User: What surface does this 63-residue minibinder cover on its target, a DUF1572 domain-containing protein?

Target: METNKSYLESVKKLFLYYKTIGEKAIEQLEPEQLFVAVNDDTNSIAVIVKHLSGNMLSRWTDFLTSDGEKEWRNRDGEFEQTFTTKEEVMASWEKGWKCFSDALDALEPEQLSQIIYIRNEGHTVMEAINRQLAHYPYHVGQIVFYAKMLKKTEWTSLSIPKNKSNDYNAEKFSKEKSTKHFTDDELNKLK

Starting binder: GFENLSPKKQEFLEAFIRRREYSFKEGDMMILFDWLDDEMDDPEIYEFMKTPEFQALMAQDPQ

In silico complex, binder last:
Amino acid sequence: METNKSYLESVKKLFLYYKTIGEKAIEQLEPEQLFVAVNDDTNSIAVIVKHLSGNMLSRWTDFLTSDGEKEWRNRDGEFEQTFTTKEEVMASWEKGWKCFSDALDALEPEQLSQIIYIRNEGHTVMEAINRQLAHYPYHVGQIVFYAKMLKKTEWTSLSIPKNKSNDYNAEKFSKEKSTKHFTDDELNKLK
Amino acid sequence: GFENLSPKKQEFLEAFIRRREYSFKEGDMMILFDWLDDEMDDPEIYEFMKTPEFQALMAQDPQ
């Protein structure tokens, strides 16, 4: 169905957009800042990446035939600071996103209505993807937020700069109407 | 907990919860985090954001 195909194309672009935002935020940091927490009870960016990766591996490995909360998942361990280098953090980041993107790329549009389970709760595949549209971008937002707190005055905006909404809108409304995905332009700006 | 919050902190906390719910429904988390960035300019709110209590709320994740 054309609607299901359009949905899959849109979510792939959305997730690529958020992956790119997270990478550009991390890129602005010194490597040691990835391991800094606001206080002892706060997750560092490295821990947030570890949790993202653990979730992606759990949800999307063999996702059509096994529960999205794998028995081998160590969720509590995802929130422990075990990475010590930026290279480890980025390897974890890429491993999780690859697992997820491979799952999305393997989907046929008609599979979006198939029922899968997360903690024995039934979801259509579409509902399971939508569940992560709320979750993964939230953690990317946390990464951006903490990165801005750590950099303070040397931050490069990854979206609409503060106090620039009218300028942004004026640019958008100066163009003819288009059906291209909004992330196309945003991703080009981030390159 | 969130005991004895000033009216400004209480209003911020309530706004955060509602805007997070809105951002989930819209599928655009940058809306929430752009708003948080604006709020960081207020020193009282910035210090509240750094508290373990607010950080624990922001870190809530059933997934």

Reply: It lies along a target helix bearing Y138, F145 and M149, while its tail reaches the target's H51, H135 and H139. All structures and binding outcomes here come from computation, not experiment. Each candidate edits the reference, meaning the best binder so far, and is compared with it.

User: What does F24->I/M29->W/F33->L do?

Reply: This candidate is expected to reduce affinity. In the reference, binder F24, M29 and F33 all rest against target Y138. Reshaping them may spoil that hydrophobic fit, but the candidate cannot be placed reliably, and no single edit can be blamed.

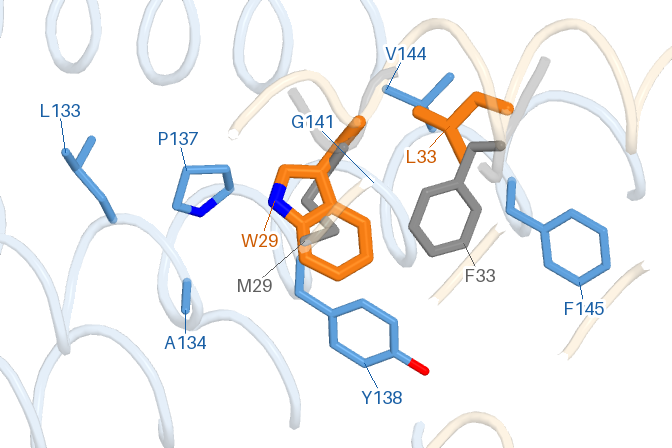
M29->W/F33->L near target P137, Y138 and F145, with old side chains gray, new ones orange and target residues blue. Here and below, any dashes link polar atoms that lie close in one sampled model; only those that persist from model to model count as bonds in the text.

User: And D61->R, in the tail?

Reply: Reduced affinity is expected. Binder D61 hydrogen-bonds to target H51, H135 and H139, and through its backbone to R75. A long, positive arginine probably suits this site poorly, though its placement is uncertain.

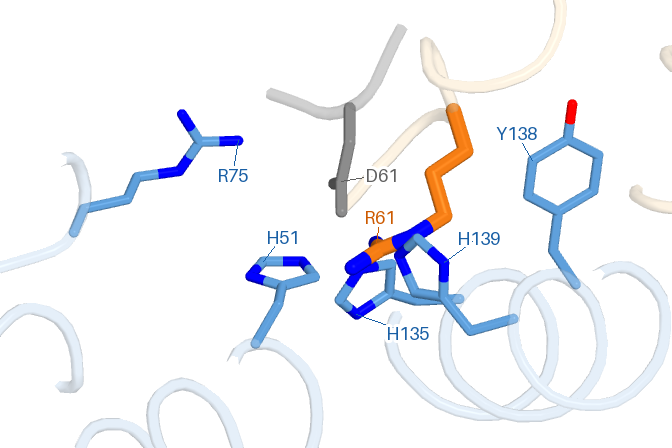
D61->R laid onto the earlier pose, beside target H51, R75, H135 and H139.

User: What about G27->I?

Reply: It is expected to enhance affinity greatly, and becomes the reference. The binder's loop glycine only grazes target Y18, whereas isoleucine lies against target N130, L133 and A134. The added hydrophobic contact apparently outweighs a lost hydrogen bond from binder Q63 to the backbone of target R131.

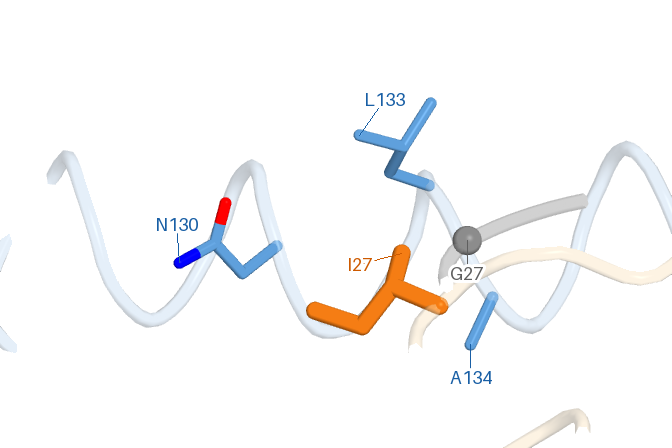
G27->I beside target N130, L133 and A134.

User: How does Y46->F fare?

Reply: Enhanced affinity is expected, so the edit carries forward. Either ring, on the binder's third helix, contacts target M149 and K152, and binder D38 now meets target K162. Dropping the hydroxyl may suit the nonpolar parts of these neighbors, but the ring's unchanged partners leave the cause unclear.

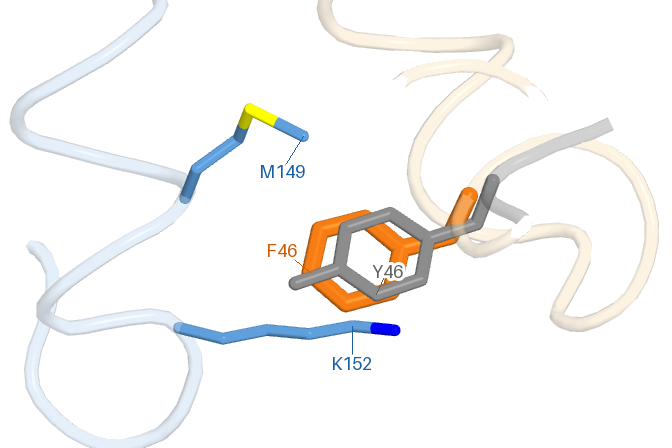
Y46->F with target M149 and K152.

User: What happens with D61->N?

Reply: It is expected to reduce affinity sharply. Asparagine keeps the hydrogen bonds to target H51, H139 and R75 but loses the one to H135, and binder Q63 loses its bond to target R131. Since the two side chains are similar in size, the site seems to prefer aspartate's charge and two accepting oxygens.

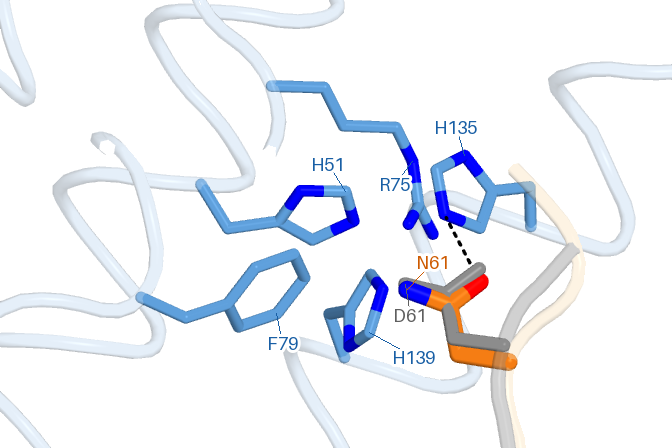
D61->N among target H51, R75, H135 and H139.

User: And D61->R on the current reference?

Reply: Here a large reduction in affinity is expected. Of the hydrogen bonds to target histidines, only that to H51 survives. Arginine touches target Y138 but brings its positive charge near target R75, a likely repulsion. Binder I27 and L32 also lose contacts.

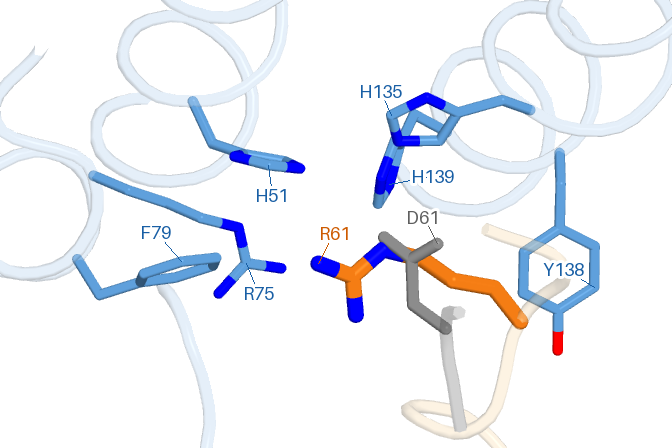
D61->R near target H51, R75 and Y138, with the old binder laid onto the new pose.

User: What does Q55->S do?

Reply: This edit is expected to reduce affinity markedly. From the binder's fourth helix, Q55 touches target T42 and Y146 and hydrogen-bonds to the latter. Serine may be too short to do the same, but this candidate has no dependable pose to confirm that.

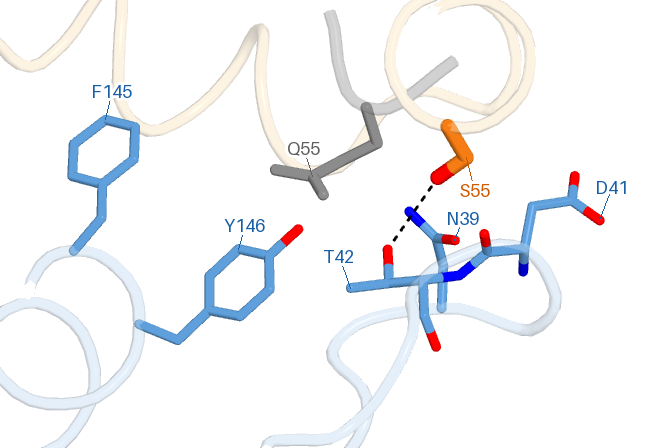
Q55->S near target N39, T42 and Y146.

User: How about D37->M?

Reply: Much reduced affinity is expected. D37, on the binder's second helix, forms a salt bridge with target K148. Methionine trades it for contact with target V144 and K148 and a backbone hydrogen bond to the lysine. Binder I27, F46 and D61 also shed contacts, and gains at Q55 and Q63 apparently fail to compensate here.

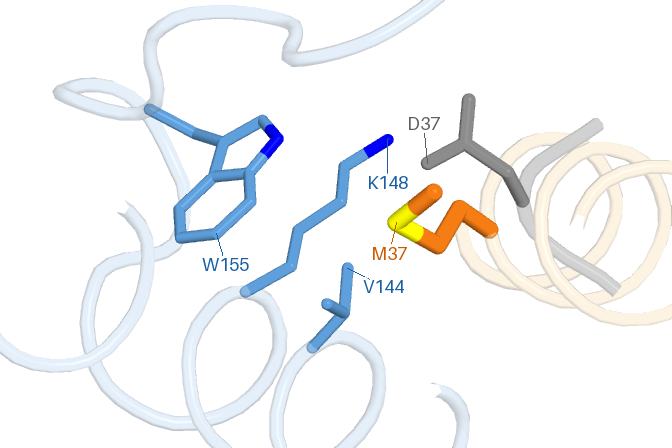
D37->M beside target V144, K148 and W155.

User: And M58->V?

Reply: It is expected to reduce affinity substantially. This position on the binder's fourth helix keeps its backbone hydrogen bonds to target Y138 and Q142, but no longer touches F145. Short, branched valine probably lacks methionine's reach. Binder I27 and L32 lose contacts too.

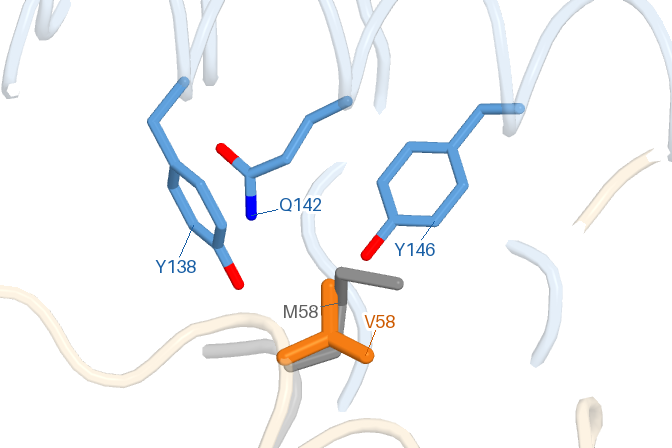
M58->V near target Y138, Q142 and Y146, with the old binder laid onto the new pose.

User: What comes of I27->M?

Reply: A reduction in affinity is expected, so I27 stays. Methionine still meets target N130 and L133 but misses A134. Compact isoleucine may fill this patch better than either a flexible chain or glycine.

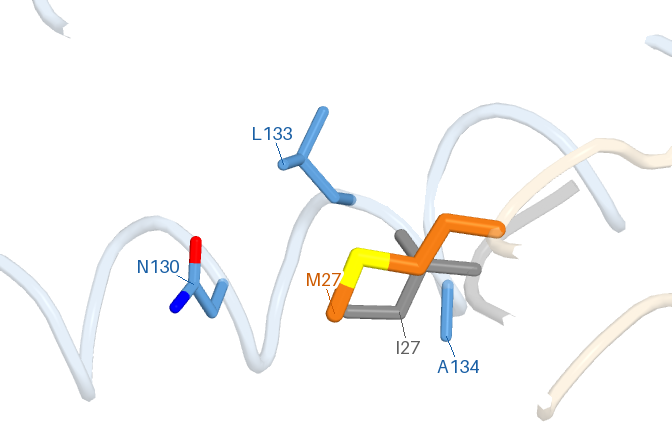
I27->M with target N130, L133 and A134.

User: What about R20->W?

Reply: The swap is expected to reduce affinity greatly. R20, on the binder's first helix, leans on target Y138. A rigid, bulky tryptophan may not fit where arginine can bend, although the candidate's placement is too uncertain to tell.

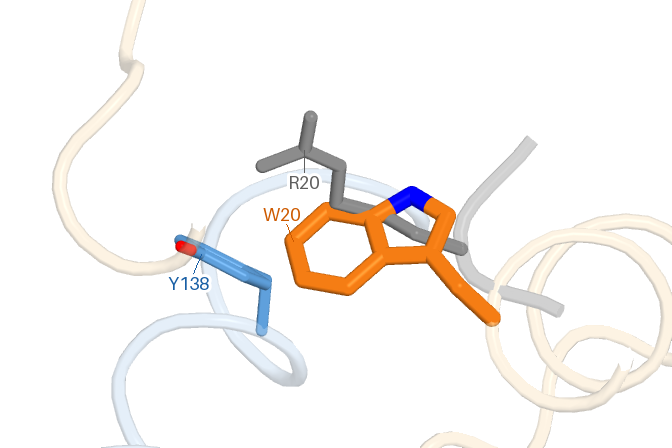
R20->W beside target Y138.

User: How does D37->M/Q55->S/D61->R fare?

Reply: Together these edits are expected to reduce affinity steeply. They replace side chains that bond to target K148, Y146 and the histidines, respectively. Losing those polar anchors is a plausible cause, but no trustworthy pose emerges.

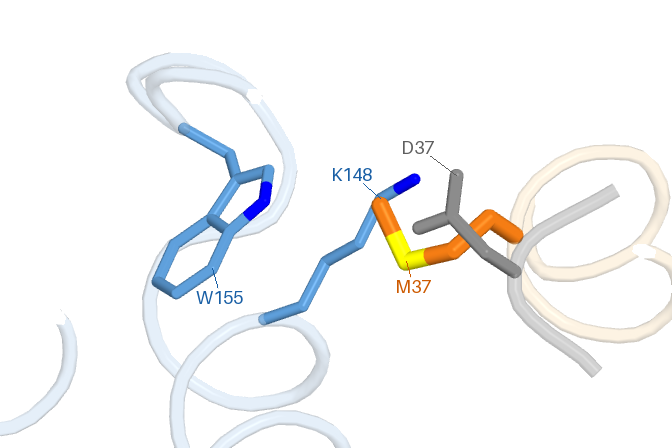
D37->M laid onto the earlier pose, near target K148 and W155.

User: And D37->M/L57->V/D61->R?

Reply: Strongly reduced affinity is expected. Binder M37 meets target V144 and K148 without the salt bridge. On the binder's fourth helix, L57 only brushes target Y138, and valine finds no lasting partner. Binder R61 hydrogen-bonds to target H139 but sits near positive R75, while binder I27, K50 and M58 lose contacts. Repulsion may contribute, though the edits' shares cannot be separated.

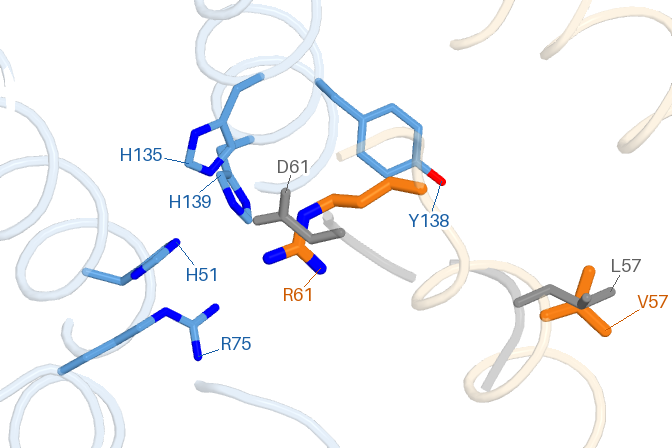
L57->V/D61->R near target R75, Y138 and H139, with the old binder laid onto the new pose.

User: What does S23->A/D37->M/Q55->S do?

Reply: The combination is expected to enhance affinity, and all three edits enter the reference. Position 23, on the binder's first helix, has no persistent target contact before or after. Binder M37 gives up the salt bridge but now reaches target F145 as well as V144 and K148. Binder S55 loses target Y146, keeps T42 and hydrogen-bonds to N39. Binder M29 and M58 gain contact with target A134 and Y138, respectively.

Alone, D37->M and Q55->S are each expected to reduce affinity greatly, so context matters. Alanine favors helices and might subtly adjust how the binder sits, but no candidate tests it alone.

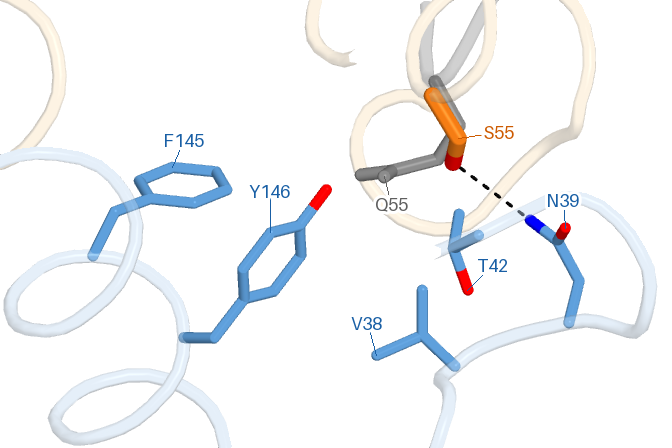
Q55->S among target N39, T42 and Y146.

User: How about D41->W?

Reply: It is expected to reduce affinity. D41, on the binder's second helix, forms a salt bridge with target K162. Tryptophan merely rests against that lysine, which suggests the charge pairing is worth more than added bulk.

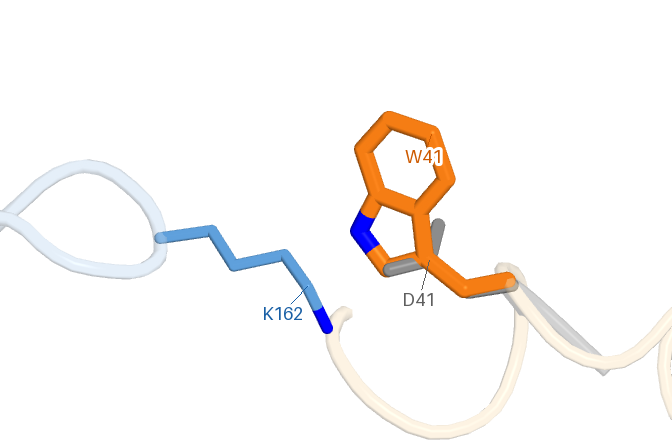
D41->W beside target K162.

User: And F33->L by itself?

Reply: Reduced affinity is expected. From the binder's second helix, F33 spans target Y138, G141, Q142 and F145, while leucine touches only G141. The broad ring probably fills the hollow over that glycine better. Binder D41 also loses its salt bridge, and binder P52 and M58 lose contacts.

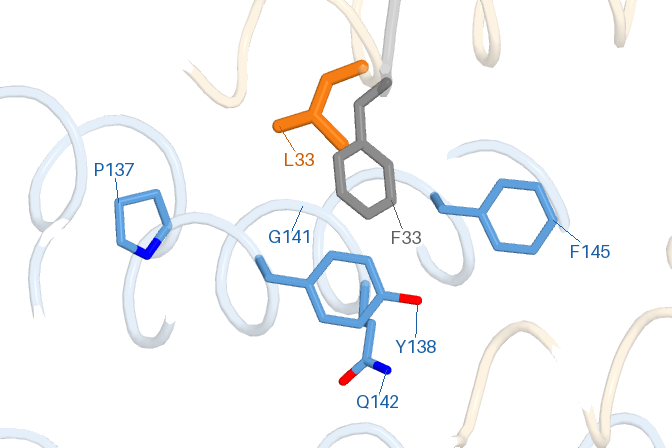
F33->L with target Y138, G141, Q142 and F145.

User: Which design comes out best overall?

Reply: The one carrying S23->A/G27->I/D37->M/Y46->F/Q55->S. Its interface is confidently modelled, and its edits are expected to enhance affinity greatly over the start.

Final binder: GFENLSPKKQEFLEAFIRRREYAFKEIDMMILFDWLMDEMDDPEIFEFMKTPEFSALMAQDPQ

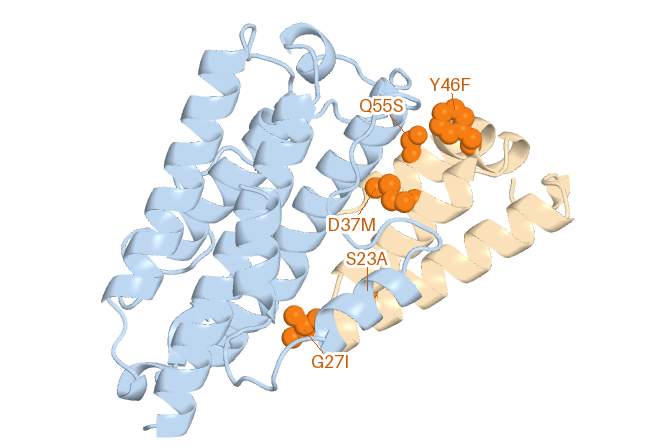
The whole final complex, with the target pale blue, the binder pale orange and side chains that differ from the start as orange spheres.

User: So what does this target want from a binder?

Reply: The predictions favor hydrophobic cover along the target helix: isoleucine at binder position 27 against target L133 and A134, phenylalanine at 33 over target G141, methionine at 58 reaching target F145, and phenylalanine at 46 beside target M149. Around that core they favor polar anchors, chiefly binder D61 among the target histidines and R75, plus binder D41 at target K162 and binder R20 at target Y138.

Binder M37 and S55 are favored only as a set with A23. The predictions argue against smaller side chains at binder positions 33 and 58, methionine at 27, tryptophan at 20 or 41, and asparagine or arginine at 61.